Biochemist: The target is a DUF4258 domain-containing protein from the Terrabacteria group: MTREEVEMVLMNPQQVMVEDDVLVAQSKRGEGLLRVIFVEIGNTKRILTLYWTNQVNRYWQEETNER

The starting antibody Fv, numbered sequentially along each chain, is: VH: QVQLVQSGAEVKKPGSSVKVSCKASGGTSGEYIISWVRQAPGQGLEWMGWIIIVVGTPNYAQKFQGRVIITADESSNTAYMELNSLKSEDTAVYYCAKRDLGKSSYRRYSSSKYYGIWGQGTMVTVSS VL: DIVLTQTPLSLPVSLGDQASISCRSSQSLLNSRGINLLHWYLQKPGQSPKLLIYKASNRDSGVPDRFSGSGSGTDFTLKISRVEAEDLGVYFCSQTYDFPLLTFGAGTKLELK

The two are predicted to dock like this:
Amino acid sequence: MTREEVEMVLMNPQQVMVEDDVLVAQSKRGEGLLRVIFVEIGNTKRILTLYWTNQVNRYWQEETNER
Amino acid sequence: QVQLVQSGAEVKKPGSSVKVSCKASGGTSGEYIISWVRQAPGQGLEWMGWIIIVVGTPNYAQKFQGRVIITADESSNTAYMELNSLKSEDTAVYYCAKRDLGKSSYRRYSSSKYYGIWGQGTMVTVSS
Amino acid sequence: DIVLTQTPLSLPVSLGDQASISCRSSQSLLNSRGINLLHWYLQKPGQSPKLLIYKASNRDSGVPDRFSGSGSGTDFTLKISRVEAEDLGVYFCSQTYDFPLLTFGAGTKLELK
Repeated sequence: MTREEVEMVLMNPQQVMVEDDVLVAQSKRGEGLLRVIFVEIGNTKRILTLYWTNQVNRYWQEETNER
Repeated sequence: QVQLVQSGAEVKKPGSSVKVSCKASGGTSGEYIISWVRQAPGQGLEWMGWIIIVVGTPNYAQKFQGRVIITADESSNTAYMELNSLKSEDTAVYYCAKRDLGKSSYRRYSSSKYYGIWGQGTMVTVSS
Repeated sequence: DIVLTQTPLSLPVSLGDQASISCRSSQSLLNSRGINLLHWYLQKPGQSPKLLIYKASNRDSGVPDRFSGSGSGTDFTLKISRVEAEDLGVYFCSQTYDFPLLTFGAGTKLELK
């Protein structure tokens, strides 16, 4: 996974999930999700880790009136 | 119910190494954090580091950097903590604790907020 | 690093007493979303720690309502309105404000007089 791909997900995520004290920027990629886990410190983002998962149903938030 | 089951107690000589396992059972395979925390006799809790099982990249507390190796086997839902160059001061109960990565839409997953699920502990005794 | 200071370190009680345990943080644990990232655990003799209270005031599932947490920023309190025998043990506060770091207070031992 390239630095450019990580920056794209962090800067232009399809979804941002707030997990109380941790944020997750996520976008669909292939049949799964690319997830970037980070915290915000002031106006900067500290990336904790990133990974791909095929567990879309676990993490993806579906919109109402969507397919 | 989700449980963390740790390997059994160990007696070790100074200068040796110990490797403790922590297997998650009763839950689904998911993305979660395992932290390792130790407690010397009569003492408080000391965080050693953590790993996300599916990522496999550990993070270590500064005190343990260079002596601890935290690893994971995703296929078995098992995390490991190896502590090298053991000293008598490393005598402690070693715990693993689980925290889920974010909210899940699956009804059958167990949410482990703020390390709500702990292993039973593994006593490691370092003596000559 | 964030330092958590618990007082008292030992709290002798009789069954039925009210108990109050303090946790003071070296810096605020209130994040930019208004969440206090301070949690309480109980460790009974011979057992693993068990989560009691998360985010300062929220009881974990199955925790009796005689346990309550309060406070914000740097000062937090755990109260037990009527101590029972199963409440004896060591109470730890813990913070997740500077995640991934996980730190604990030194503990408060709740014990019979």

Structural biologist: All structures and effects here are predictions; none comes from a binding measurement.

Biochemist: What happens with VH Ile52Phe, VL Phe99Gly and VL Pro100Phe together?

Structural biologist: This variant is predicted to bind more tightly and becomes the current lead. In CDR-H2, Phe52 keeps the contact with target Thr49 and adds Tyr51. In CDR-L3, Gly99 gives up the old ring's packing against target Val22 and Leu48, while Phe100 rests on Leu48, which proline only grazed. Aromatic rings plausibly suit these largely nonpolar strands, though no single mutation can take the credit.

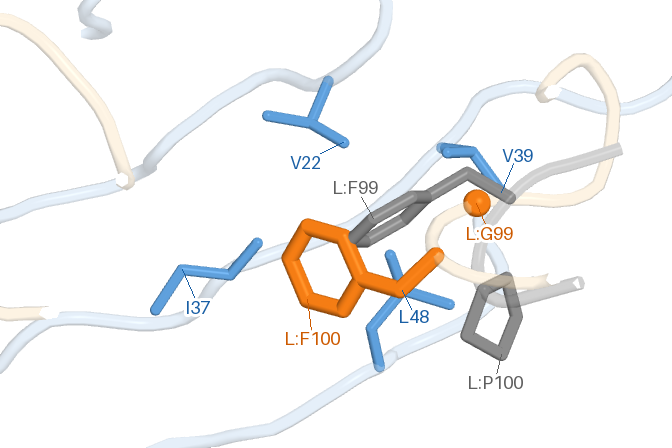
VL Phe99Gly and Pro100Phe near target Val22, Ile37, Val39 and Leu48, with old side chains gray, new ones orange and target residues blue. Dashes in these pictures mark polar contacts in a single prediction; the text goes by what most predictions agree on, which may be fewer bonds.

Biochemist: What about VH Arg99Ser with VH Tyr114Ile?

Structural biologist: Predicted binding is about unchanged, so the current lead stays. These CDR-H3 mutations remove Arg99's salt bridge to target Asp21 and Tyr114's hydrogen bond to Asp20. Ile114 lies against Asp21 instead, and VL Thr96 gains a hydrogen bond to it, which may compensate.

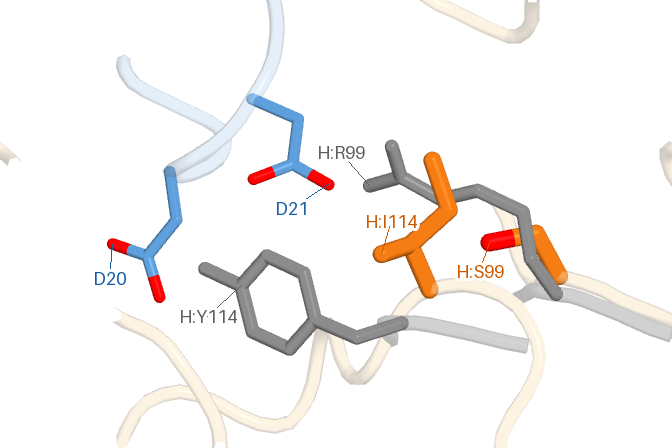
VH Tyr114Ile and Arg99Ser with target Asp20 and Asp21.

Biochemist: And VH Val55Trp, VH Leu101Phe and VL Phe100Leu?

Structural biologist: The combination is computed to be unfavorable. Trp55 still meets target Tyr51, while Phe101 and Leu100 keep their respective partners, Ile37 and Leu48, and both add Val22. Elsewhere, VH Lys113 loses a salt bridge to target Glu19. The bulkier VH side chains may shift the fit, but the cause is uncertain.

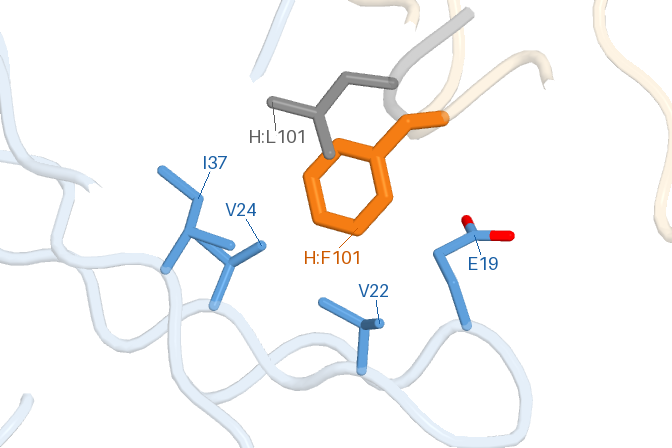
VH Leu101Phe with target Glu19, Val22, Val24 and Ile37.

Biochemist: How does VL Asp98Gly with VL Gly99Asn fare?

Structural biologist: It is predicted to bind more weakly. Asp98 lightly touches target Ile41, Arg46 and Leu48, whereas Gly98 only brushes Val39. Asn99 trades glycine's faint contacts for one with Arg46. Such marginal contacts explain little, although removing a negative charge near arginine could cost some attraction.

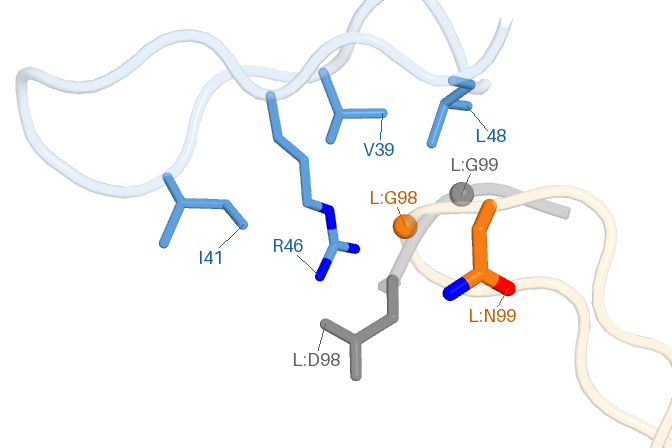
VL Gly99Asn and Asp98Gly with target Val39, Ile41, Arg46 and Leu48.

Biochemist: Suppose we combine VH Leu101Met and VL Gly99Ser?

Structural biologist: That pair is computed to be unfavorable, with no reliable placement on the target. In the current lead, Leu101 sits against target Ile37 and Gly99 skims Asp21, Val39 and Leu48. Branched leucine may fit better than flexible methionine, or the CDR-L3 turn may need glycine.

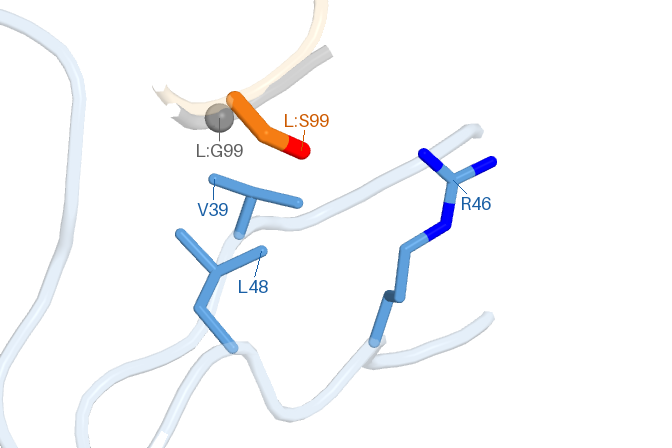
VL Gly99Ser with target Val39, Arg46 and Leu48.

Biochemist: What do VH Arg99Gly and VH Leu101Trp do?

Structural biologist: Predicted binding is much weaker, and the docking is too uncertain to give new contacts. Glycine removes the salt bridge to target Asp21, but the serine variant tolerated that loss. I suspect tryptophan is too large beside target Ile37, or glycine loosens CDR-H3.

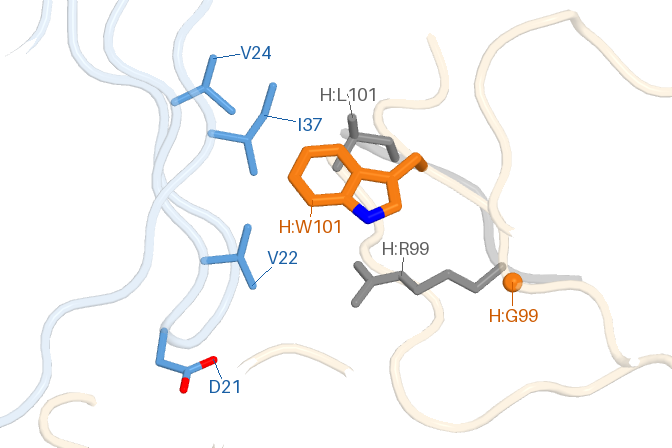
VH Leu101Trp and Arg99Gly with target Asp21, Val22, Val24 and Ile37.

Biochemist: How about VH Glu31Asp with VL Ile35Asn?

Structural biologist: These are computed to be favorable, and the current lead now includes both. In CDR-H1, Glu31 packed against and hydrogen-bonded to target Tyr51 and Tyr59. The shorter Asp31 lets go of Tyr51, keeps Tyr59 and forms a salt bridge with Arg58 in a helix. In CDR-L1, Asn35 drops isoleucine's contact with target Asp20, a poor partner for a hydrocarbon. Either change could help, as could new packing of VH Phe52 against target Ile37 and VL Tyr97 against Ile41.

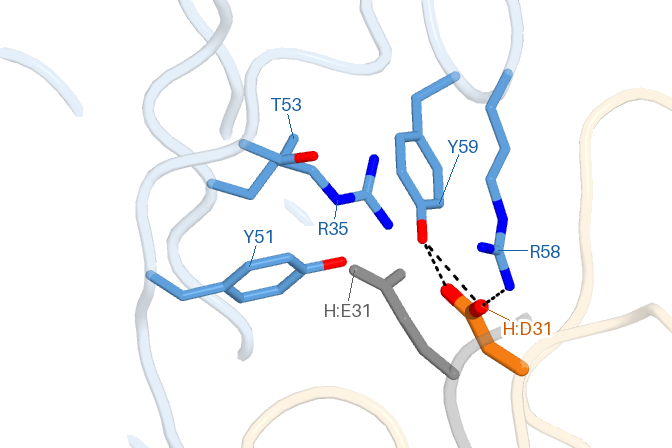
VH Glu31Asp with target Arg35, Tyr51, Thr53, Arg58 and Tyr59.

Biochemist: What follows from VH Asp31Lys, VH Phe52Met and VL Ser32Glu?

Structural biologist: The variant is predicted to bind far more weakly and has no dependable docked arrangement. Lysine puts a positive charge where aspartate paired with target Arg58. Methionine removes the ring covering target Ile37, Thr49 and Tyr51. Glutamate replaces a serine hydrogen-bonded to target Glu40. Two possible charge repulsions and lost packing could all contribute.

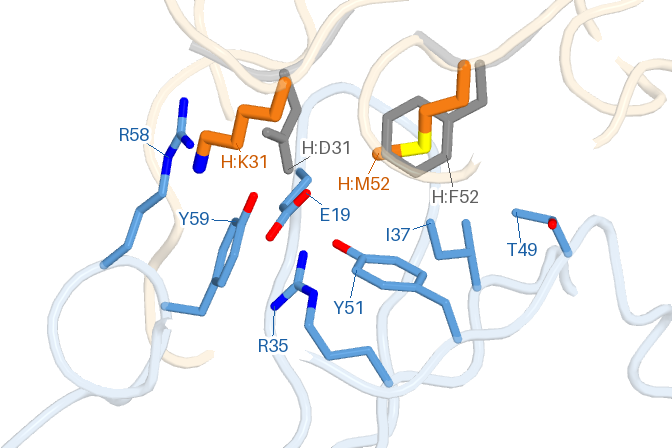
VH Asp31Lys and Phe52Met with target Glu19, Arg35, Ile37, Thr49, Tyr51, Arg58 and Tyr59.

Biochemist: And VH Val55Pro with VL Asn31Ser?

Structural biologist: Together they are computed to be unfavorable. Pro55 keeps valine's contact with target Tyr51 and adds Thr49, and Ser31 hydrogen-bonds to target Asp21, which asparagine hardly reached. However, VH Phe52 slides from Tyr51 to Leu48, and VL Tyr97 leaves target Ile41. Proline's constrained backbone may reshape CDR-H2.

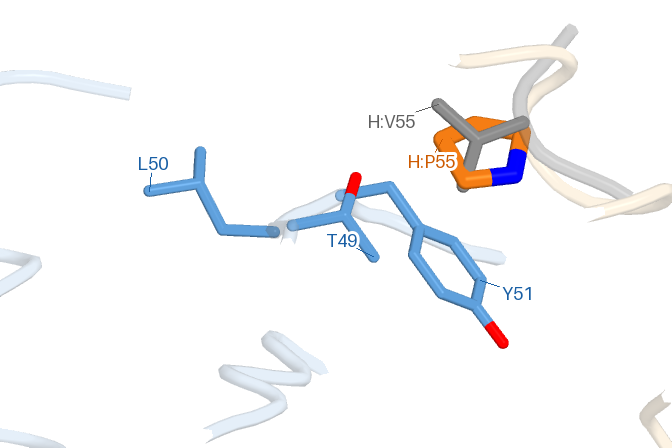
VH Val55Pro with target Thr49, Leu50 and Tyr51.

Biochemist: What if VL Asn31Ser comes with VH Val54Leu?

Structural biologist: This one is predicted to bind more tightly, so both mutations join the current lead. The contacts don't readily explain it. Val54 packed against target Tyr51, Leu54 merely brushes Tyr51 and Tyr59, and Ser31 has no stable partner. VL Arg33 does gain a contact with target Leu23. Since serine appears in both variants, proline is the likelier liability in the previous one.

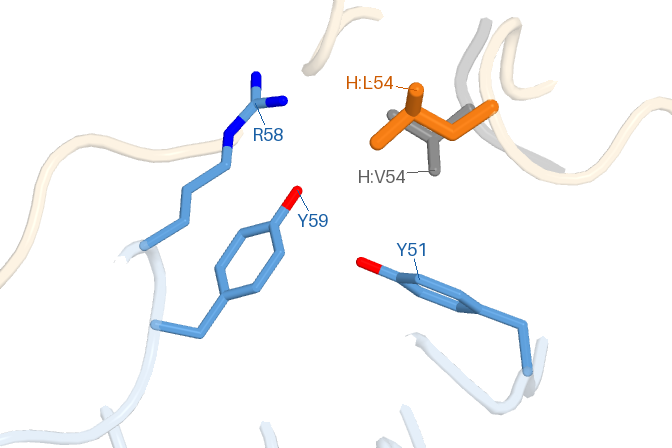
VH Val54Leu with target Tyr51, Arg58 and Tyr59.

Biochemist: How do VH Val55Pro and VH Arg99Lys compare?

Structural biologist: They are computed to be strongly unfavorable. Pro55 still touches target Tyr51, but VH Phe52 again leaves it for Leu48, and VH Lys103 loses its backbone hydrogen bond to target Glu19. Arg99 only grazes target Val22 in the current lead, so Lys99, with no partner, gives up little directly. That again suggests proline.

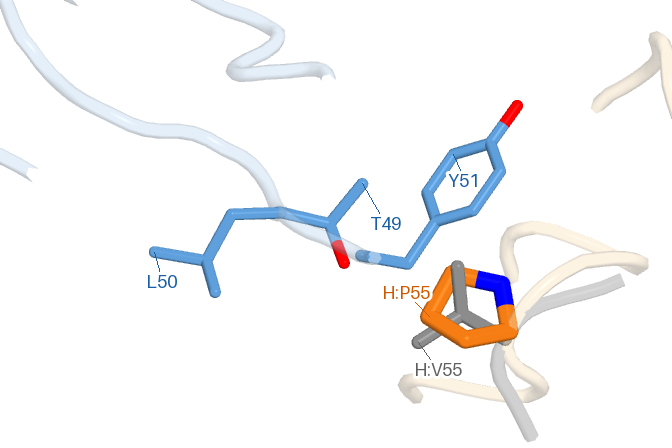
VH Val55Pro with target Thr49, Leu50 and Tyr51.

Biochemist: What about VL Gly99Arg with VL Phe100Pro?

Structural biologist: Much weaker binding is predicted, and the complex can't be placed with confidence. Phe100 now covers target Val22, Ile37 and Leu48, a nonpolar patch that proline probably can't fill. Arginine also brings bulk and charge to where glycine just fits beside target Val39 and Leu48.

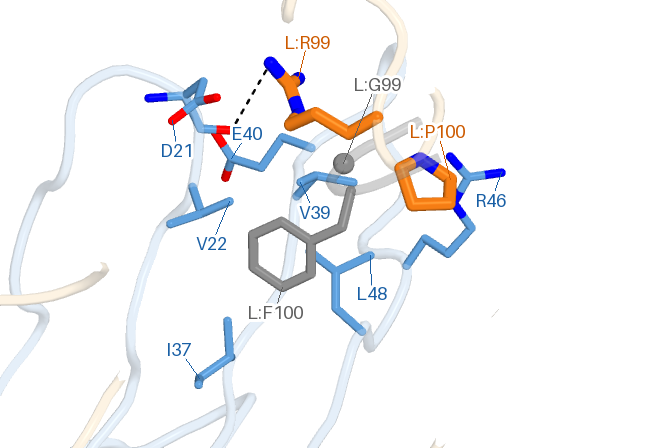
VL Gly99Arg and Phe100Pro with target Asp21, Val22, Ile37, Val39, Glu40, Arg46 and Leu48.

Biochemist: And VH Gly30Asn with VH Val55Pro?

Structural biologist: The pairing is computed to be highly unfavorable. Asn30 turns a faint contact with target Arg58 into a backbone hydrogen bond, VH Asp31 gains a salt bridge to target Arg35, and Pro55 stays on Tyr51. Yet the Lys103 bond to target Glu19 and VL Arg33's contact with Leu23 disappear. Phe52 keeps Tyr51 here, so its displacement can't explain every proline result.

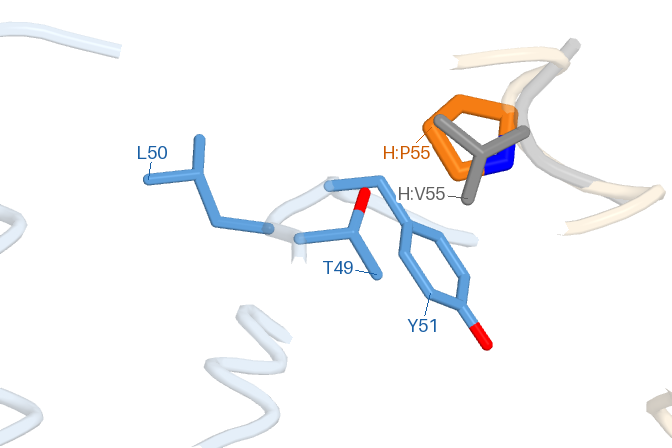
VH Val55Pro with target Thr49, Leu50 and Tyr51.

Biochemist: What is the effect of VH Ile53Leu and VH Tyr109Ser?

Structural biologist: Predicted binding is essentially the same, and the current lead stands. Neither position has a lasting target contact before or after. The same Glu19 and Leu23 contacts vanish here too, so losing them is unlikely by itself to explain the previous drop.

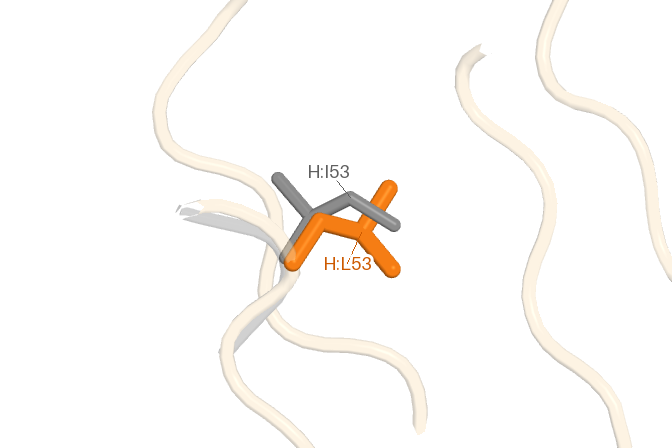
VH Ile53Leu, with no target residue close enough to be drawn.

Biochemist: How does VH Val55Tyr with VH Ser111Asn do?

Structural biologist: It is predicted to bind much more weakly, with no trustworthy position on the target. Ser111 in CDR-H3 has no regular partner, whereas Val55 sits against target Tyr51. A large ring may crowd that spot, consistent with the tryptophan variant.

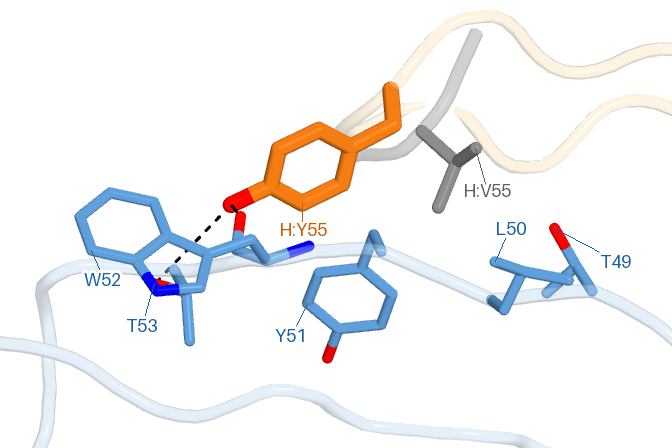
VH Val55Tyr with target Thr49, Leu50, Tyr51, Trp52 and Thr53.

Biochemist: And Gly30Asn, Val55Pro and Arg107Gly, all in VH?

Structural biologist: This set is computed to be very unfavorable. Asn30 leans on target Arg58, Pro55 retains Tyr51, and position 107 has no steady contact either way. But VH Asp31 loses its hydrogen bond to target Tyr59, VH Phe52 leaves Tyr51, and VL Phe100 leaves Val22. Proline is never tested alone, but every variant carrying it falls behind.

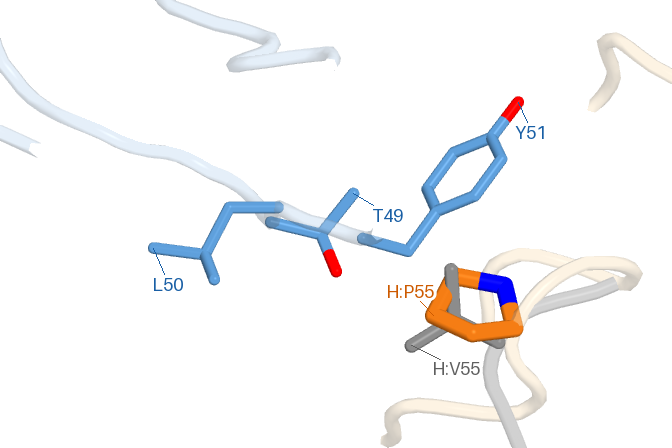
VH Val55Pro with target Thr49, Leu50 and Tyr51.

Biochemist: Which design comes out best overall?

Structural biologist: The current lead, carrying VH Glu31Asp, Ile52Phe and Val54Leu, plus VL Asn31Ser, Ile35Asn, Phe99Gly and Pro100Phe. It is predicted to bind far more tightly than the start, with moderate confidence in the interface. Its sequence is: VH: QVQLVQSGAEVKKPGSSVKVSCKASGGTSGDYIISWVRQAPGQGLEWMGWIFILVGTPNYAQKFQGRVIITADESSNTAYMELNSLKSEDTAVYYCAKRDLGKSSYRRYSSSKYYGIWGQGTMVTVSS VL: DIVLTQTPLSLPVSLGDQASISCRSSQSLLSSRGNNLLHWYLQKPGQSPKLLIYKASNRDSGVPDRFSGSGSGTDFTLKISRVEAEDLGVYFCSQTYDGFLLTFGAGTKLELK

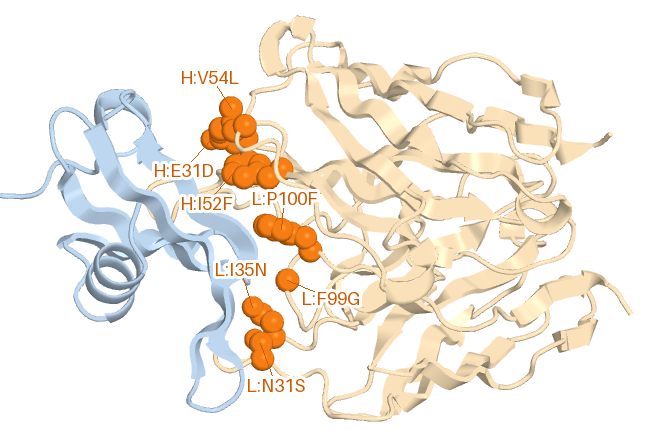
The whole final complex, with the target pale blue, the binder pale orange and side chains that differ from the start as orange spheres.

Biochemist: So what does this target want from a binder?

Structural biologist: The predictions favor nonpolar cover for its strands: phenylalanine at VH 52 over target Ile37, Thr49 and Tyr51, and at VL 100 over Val22, Ile37 and Leu48. Beside these, they favor modest side chains, namely VH Val55, VH Leu101 and VL Gly99.

Around that core, the favored design matches polar partners. VH Asp31 meets target Arg58 and Tyr59, VL Asp98 meets Arg46, VL Lys55 and VH Tyr114 meet Asp20, and VL Ser32 meets Glu40.

The predictions argue against proline or large rings at VH 55, replacing VH Leu101 or VL Gly99, removing either phenylalanine, and placing like charges near target Arg58 or Glu40. Since the mutations always come in groups, each preference remains an inference.